# Mutating a nanobody against Rpo11

The target is DNA-directed RNA polymerase subunit Rpo11.

Target sequence: MPVRLLANDGVELKLRIVGEGTSTLQLFRSRLNDHPDVEYANFFIGHPDLDDPELYLRVKKGKNASKVMSELCDSIIGDFSALKI

Starting nanobody, numbered sequentially along its chain: EVQLVESGGGLVKPGGSLRLSCAASGFTSLVLYMAWFRQAPGKEREFVSAIDFVGITKYADSVKGRFTISRDNAKNSLYLQMNSLRAEDTAVYYCAAVTLSSAGRTGLSAVDYWGQGTLVTVSS

A model of the two together, with the target as the first chain:
Amino acid sequence: MPVRLLANDGVELKLRIVGEGTSTLQLFRSRLNDHPDVEYANFFIGHPDLDDPELYLRVKKGKNASKVMSELCDSIIGDFSALKI
Amino acid sequence: EVQLVESGGGLVKPGGSLRLSCAASGFTSLVLYMAWFRQAPGKEREFVSAIDFVGITKYADSVKGRFTISRDNAKNSLYLQMNSLRAEDTAVYYCAAVTLSSAGRTGLSAVDYWGQGTLVTVSS
């Protein structure tokens, strides 16, 4: 499923998420807005039949939006790496 | 139906390079990670590298600095550039996908979909 980066300046991140429904976007918005480094997160859907959803994230100054999003992914699925010694 | 098809494996001398590709299709939900795993004869399948949907990458310590994972969202393709290959890199390399269905699972159990693998042999 394609995810397209629309904007990323380190503090703001805007993604287009092709083919994803609102329940996933609501989960992401809720989890991101609970994150201590996040100032604001939301998603936007123009016309549901014509437009793909867009996810917007802004983090606090000095933090990295992509890293916060990656931490969200890690928290949803846990560590899937092979055991390391 | 989800399909992951690896290609690009082959025989290469130590110090050489190889680029693996994985063509992905049929996903109906958000893929959180695309990844490469490998399995050498007589060993457990092990993590090599992953890239999440925002482009953040992870590498096993044994391949850091030599392997580079990347993807092409327009083509739904995952790549692994392997440089400075060593005999211990000899393995079957598997493309893997981790979706929201994996929530709470770890290790190999977190992988929802596996490709059939492509053989890489590094030998003098």

Every structure and binding effect described here is predicted by computation, not measured.

## Trial 1: Ile56Glu, Ala103Gly, Val111Ile

What does an acid in CDR2 do alongside two small CDR3 changes?

Predicted binding is essentially unchanged, so the starting design remains the reference, the running best on which each trial builds. Glu56 keeps isoleucine's contacts with target Ser66 and Ser70 and adds a salt bridge to Lys67. Ile111 reaches target Phe80, while position 103 stays peripheral. Extra contacts need not bring a gain.

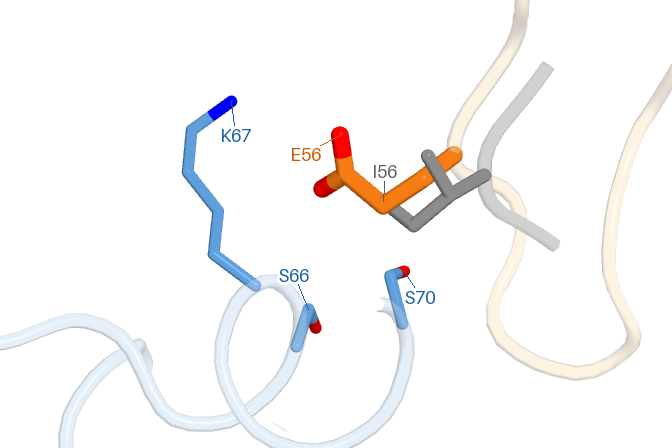
Ile56Glu, with the old side chain in gray, the new in orange, and target Ser66, Lys67 and Ser70 in blue. The close-ups each come from a single predicted structure, whose polar contacts are dashed; a bond that most other predictions lack is treated as absent in the text.

## Trial 2: Leu30Ile, Val31Gly, Tyr59Gln

How does a reshaped CDR1 fare with glutamine in CDR2?

Predicted affinity falls. In the reference, Leu30 rests against target Glu20 and Phe28 and makes a backbone hydrogen bond to Glu20. Binder Val31 and Tyr59 have little or no contact, so suspicion falls on position 30, although the variant cannot be placed reliably.

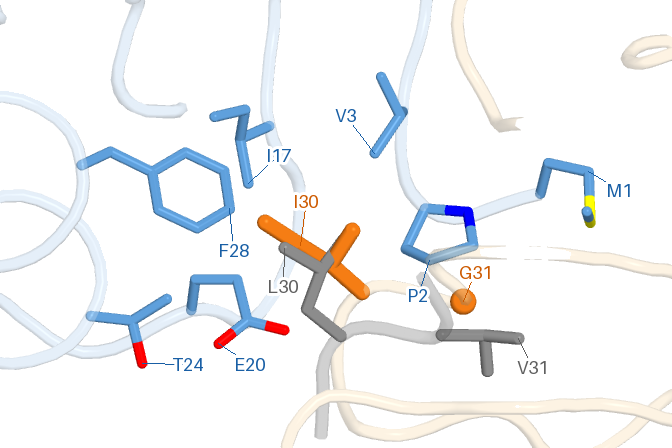
Leu30Ile and Val31Gly near target Met1, Glu20 and Phe28.

## Trial 3: Leu30Gly, Tyr33Glu, Leu100Thr

What if contact residues in CDR1 and CDR3 become smaller and less hydrophobic?

Predicted binding is greatly reduced, and no dependable complex emerges. Tyr33 normally lies against target Cys73, Ile77 and Phe80 and hydrogen-bonds to Asp74, while Leu100 meets target Thr24 and Ile76. Replacing both, along with Leu30, probably strips away too much nonpolar surface.

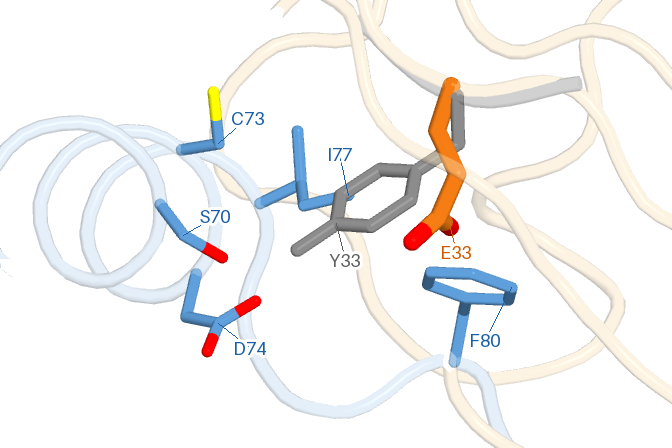
Tyr33Glu laid onto the reference pose, beside target Cys73, Asp74, Ile77 and Phe80.

## Trial 4: Leu30His, Tyr33Trp, Asp52Thr

What comes of new rings in CDR1 and threonine in CDR2?

The modelled interaction gets much weaker, and its geometry is uncertain. The mutations endanger Leu30's packing and the hydrogen bonds from Tyr33 to target Asp74 and from Asp52 to target Ser70. Any of these could matter.

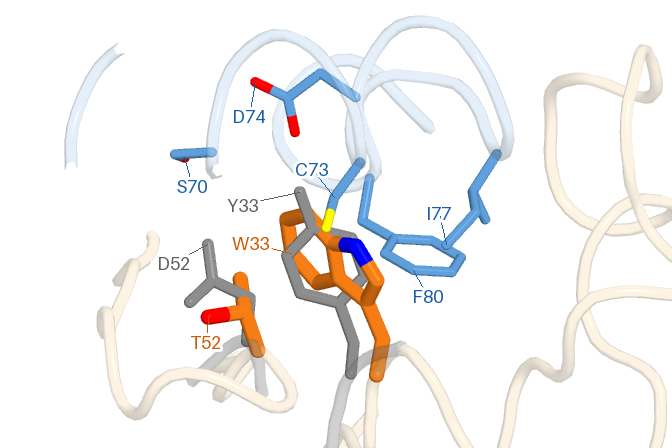
Tyr33Trp and Asp52Thr with target Ser70, Asp74 and Phe80.

## Trial 5: Ser29Leu, Tyr33Thr, Gly104Leu

What happens when position 33 shrinks while CDR1 and CDR3 each gain a leucine?

Predicted affinity stays about level, and the reference stands. The binder shifts, with Thr33 retaining only target Phe80. Leu29 now leans on target Glu20, and Leu104 packs against target Ile76 in place of glycine's backbone hydrogen bond. The new packing may offset the losses, so Tyr33 is replaceable in this setting.

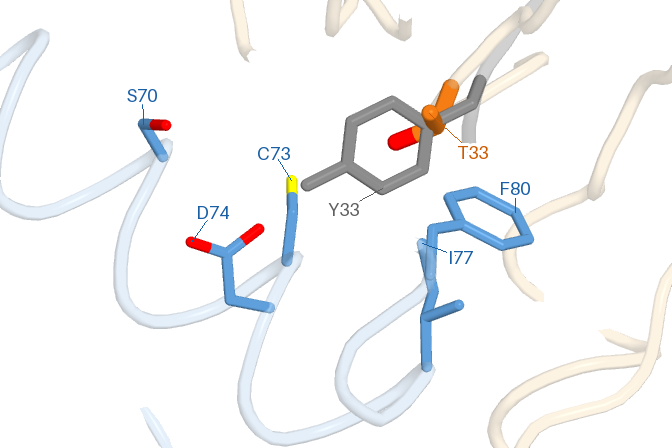
Tyr33Thr facing target Cys73, Asp74, Ile77 and Phe80.

## Trial 6: Leu30Asn, Lys58Tyr, Ala103Trp

How does a polar residue 30 combine with aromatics in CDR2 and CDR3?

This design comes out far behind in the prediction. It gives up leucine's nonpolar contact with target Phe28 and Lys58's salt bridge to target Asp74. Both are plausible costs, but no trustworthy structure confirms them.

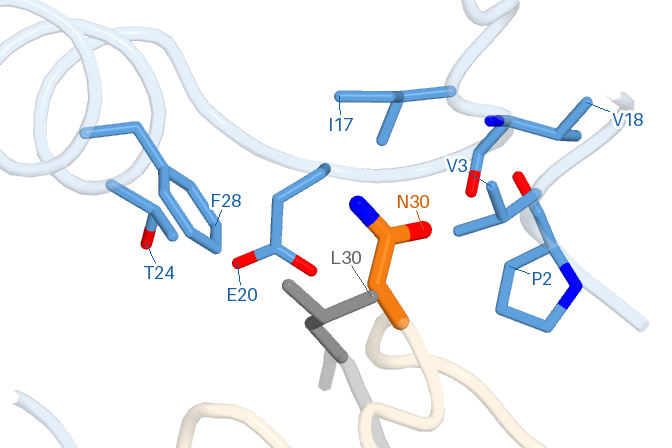
Leu30Asn among target Val3, Glu20 and Phe28.

## Trial 7: Leu30Ile, Ser102Val, Gly107Arg

What does Ile30 do with valine and arginine in CDR3?

Predicted binding is reduced, leaving the binder's placement unclear. Ser102 and Gly107 only graze the target in the reference. Isoleucine branches closer to the backbone than leucine and may fit less well beside target Glu20 and Phe28.

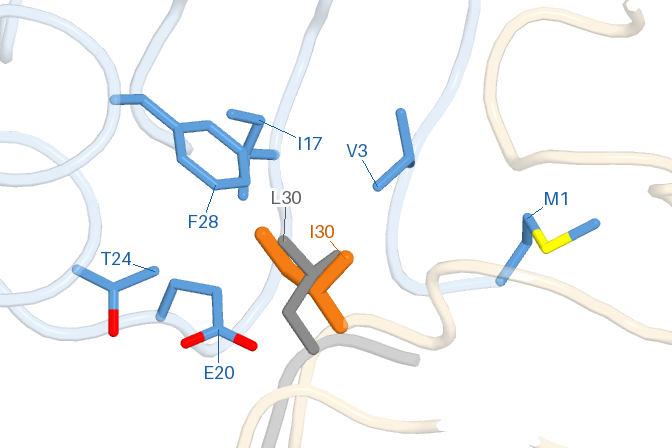
Leu30Ile beside target Glu20, Thr24 and Phe28.

## Trial 8: Leu30Ile, Ser102Phe, Arg105Tyr

And if Ile30's partners in CDR3 are aromatic?

The modelled interaction gets weaker, again without a settled pose. Like Ser102, binder Arg105 is marginal in the reference. Ile30 has now lost with different sets of partners, making it the likely cause, though it is never tested alone.

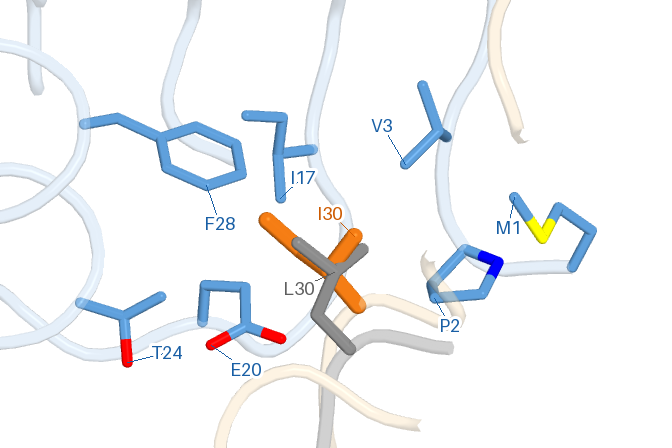
Leu30Ile with target Val3, Ile17, Glu20 and Phe28.

## Trial 9: Leu32Thr, Phe53Asp, Leu108Val

What follows from polar residues in CDR1 and CDR2, plus a trim outside the interface?

Predicted affinity falls sharply, and the variant has no reliable placement. Phe53 ordinarily fills a hydrophobic patch of target Val3, Leu15, Phe28, Met69 and Cys73, while Leu32 touches target Ile76. Burying a charged aspartate in that patch is probably costly.

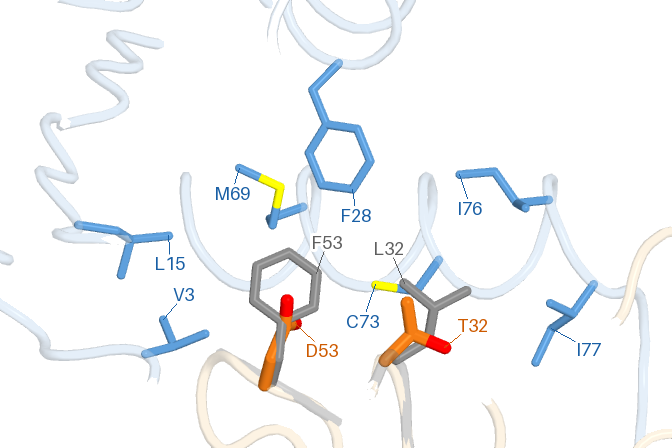
Phe53Asp and Leu32Thr overlaid on the reference pose, near target Leu15, Phe28, Met69 and Ile76.

## Trial 10: Asp52Asn, Val98Met, Gly104Tyr

What if CDR2 loses a charge and CDR3 gains bulk?

Predicted binding is improved, and all three mutations enter the new reference. Asn52 keeps the hydrogen bond to target Ser70. Met98 meets target Ile77 and Phe80 as valine does, perhaps more snugly because it is longer and flexible. Tyr104 loses glycine's backbone bond to target Ile76, while elsewhere Leu32 gains target Cys73 and Lys58 gains target Phe80. No single mutation can be credited.

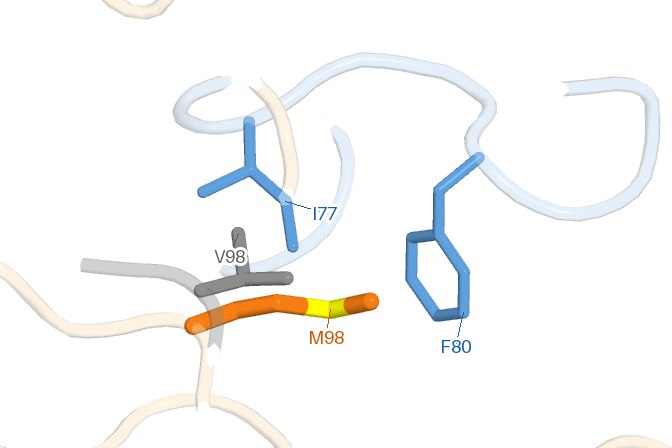
Val98Met against target Ile77 and Phe80.

## Trial 11: Ser29Val, Val31Ile, Phe53Ile

How do branched aliphatic residues serve in CDR1 and at position 53?

They come out behind the new reference in the prediction. Ile53 keeps target Val3, Met69 and Cys73 but loses Leu15 and Phe28, suggesting that it underfills the patch. Binder positions 29 and 31 still only brush the surface.

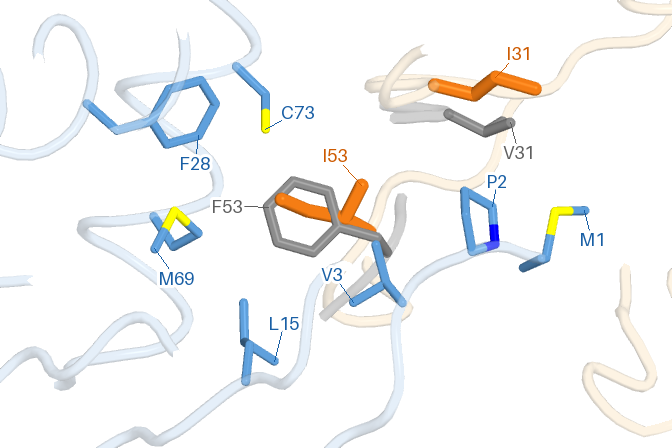
Phe53Ile and Val31Ile near target Pro2, Val3, Leu15 and Met69.

## Trial 12: Tyr33Leu, Ala50Asp, Leu100Phe

What if CDR1 loses a ring, CDR3 gains one and CDR2 takes an acid?

The modelled interaction becomes far weaker. Leu33 cannot make tyrosine's hydrogen bond to target Asp74, and Asp50 largely loses alanine's contact with target Phe80. Phe100 adds target Leu27 to leucine's contacts. Since trial 5 tolerates losing that hydrogen bond, a charge beside target Phe80 is a likelier explanation.

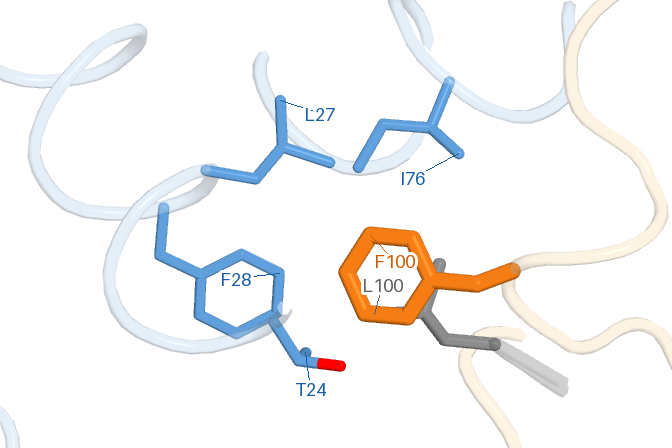
Leu100Phe with target Thr24, Leu27, Phe28 and Ile76.

## Trial 13: Leu30Phe, Val31Tyr, Leu32Val

What comes of changing three consecutive CDR1 residues?

Predicted affinity drops steeply. Phe30 gains target Val3 and Ile17 but leaves Phe28, Tyr31 meets target Pro2, and Val32 trades target Ile76 for Ile77. Binder Tyr33, Phe53 and Val54 all lose contacts, so the bulkier loop may unsettle its neighbors.

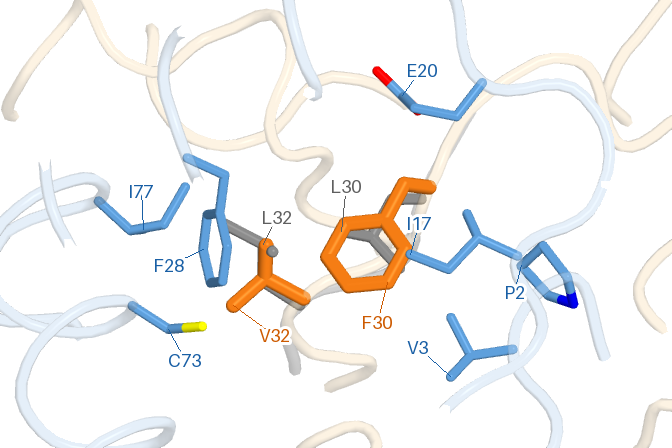
Leu30Phe and Leu32Val near target Val3, Glu20, Phe28 and Cys73.

## Trial 14: Tyr33Phe, Phe53Tyr, Met98Glu

What happens when two aromatics trade a hydroxyl and CDR3 gains an acid?

Predicted binding is much reduced, with no credible arrangement of the complex. In the reference pose, Tyr53 would bring a hydroxyl to the hydrophobic patch, Glu98 would put a charge by target Ile77 and Phe80, and Phe33 would forfeit the bond to target Asp74. Misplaced polarity is a reasonable inference.

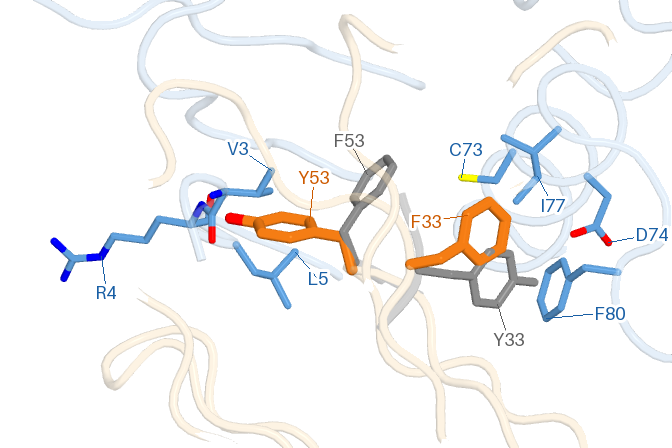
Tyr33Phe and Phe53Tyr superimposed on the reference pose, with target Val3, Leu5, Asp74 and Phe80.

## Trial 15: Ser29Val, Leu30Met, Leu100Ile

How do these nonpolar replacements in CDR1 and CDR3 compare?

Predicted affinity rises, and this design becomes the reference. Met30 preserves leucine's contacts with target Glu20 and Phe28, including the backbone hydrogen bond, and also reaches Val3. Ile100 keeps leucine's partners, Val29 remains peripheral, and Phe53 loses target Phe28. Methionine's unbranched reach may explain the gain, though the mutations are not separated.

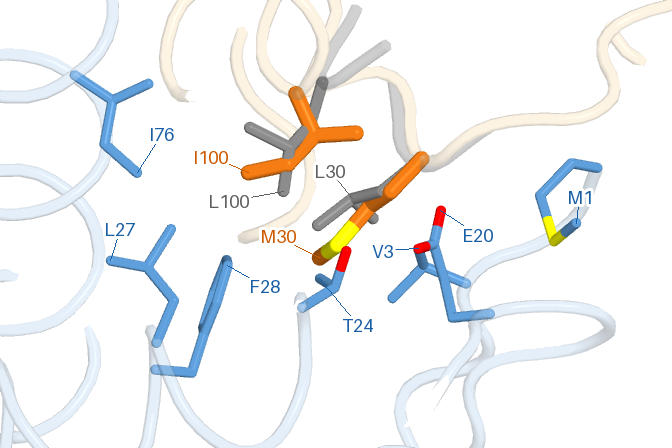
Leu30Met and Leu100Ile among target Val3, Glu20, Thr24, Phe28 and Ile76.

## Trial 16: Val29Tyr, Ile56Gln, Ser102Tyr

What do tyrosines at the rim do together with glutamine in CDR2?

The prediction puts this variant far behind. Gln56 keeps isoleucine's packing against target Ser70 and adds a hydrogen bond to it, while neither tyrosine engages the target firmly. The contacts do not explain the loss.

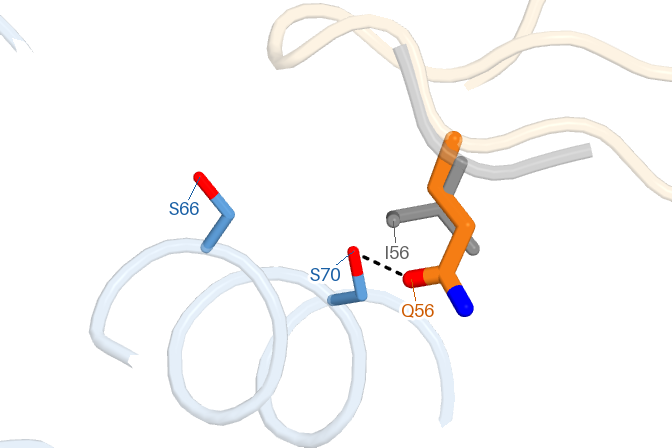
Ile56Gln beside target Ser66 and Ser70.

## Trial 17: Met30Ile, Phe53Leu, Met98Ile

What if a contact residue in each CDR becomes branched and aliphatic?

The modelled interaction weakens greatly. The binder shifts, and Ile30 exchanges target Val3 and Glu20, backbone bond included, for Ile17 and Thr24. Leu53 swaps target Leu15 for Phe28, and Ile98 loses target Phe80. These shorter side chains may lack the reach to hold the earlier pose.

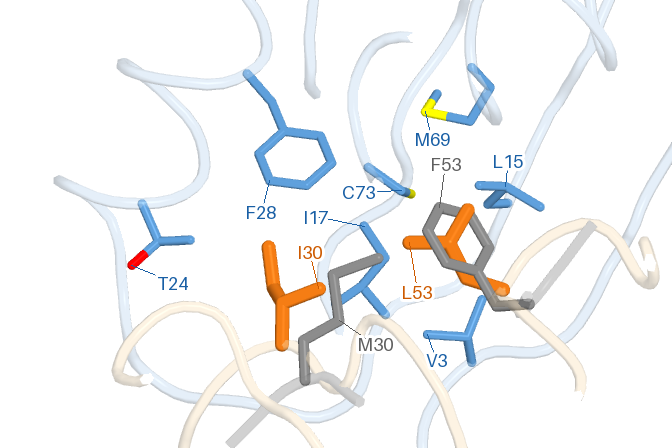
Phe53Leu and Met30Ile near target Val3, Leu15, Ile17 and Phe28.

## What Rpo11 wants from a binder

The best design is that of trial 15, carrying Ser29Val, Leu30Met, Asp52Asn, Val98Met, Leu100Ile and Gly104Tyr. It comes out far ahead of the start in the prediction, with moderate confidence in its interface.

Its sequence: EVQLVESGGGLVKPGGSLRLSCAASGFTVMVLYMAWFRQAPGKEREFVSAINFVGITKYADSVKGRFTISRDNAKNSLYLQMNSLRAEDTAVYYCAAMTISSAYRTGLSAVDYWGQGTLVTVSS

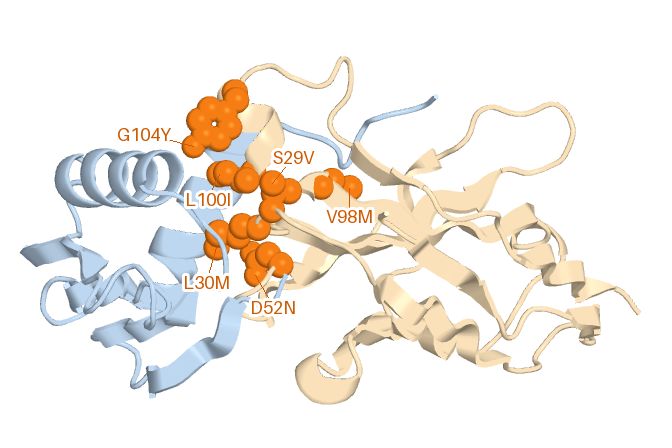
The whole final complex, with the target pale blue, the binder pale orange and side chains that differ from the start as orange spheres.

The predictions favor closely fitted hydrophobic side chains, although grouped mutations make each preference an inference. Binder position 30 suits methionine or leucine against target Glu20 and Phe28. Position 53 suits phenylalanine over target Val3, Leu15, Met69 and Cys73. Methionine or valine at 98 covers target Ile77 and Phe80, and isoleucine or leucine at 100 covers target Thr24 and Ile76. Binder Tyr33, Phe47 and Ala50 also gather around target Phe80.

The favored design keeps polar links from Tyr33 and Lys58 to target Asp74 and from Asn52 to target Ser70, and its Tyr104 hydrogen-bonds to target Thr24. The predictions disfavor designs with acids at 33, 50, 53 or 98, smaller aliphatic residues at 53, or isoleucine, glycine, polar or aromatic residues at 30.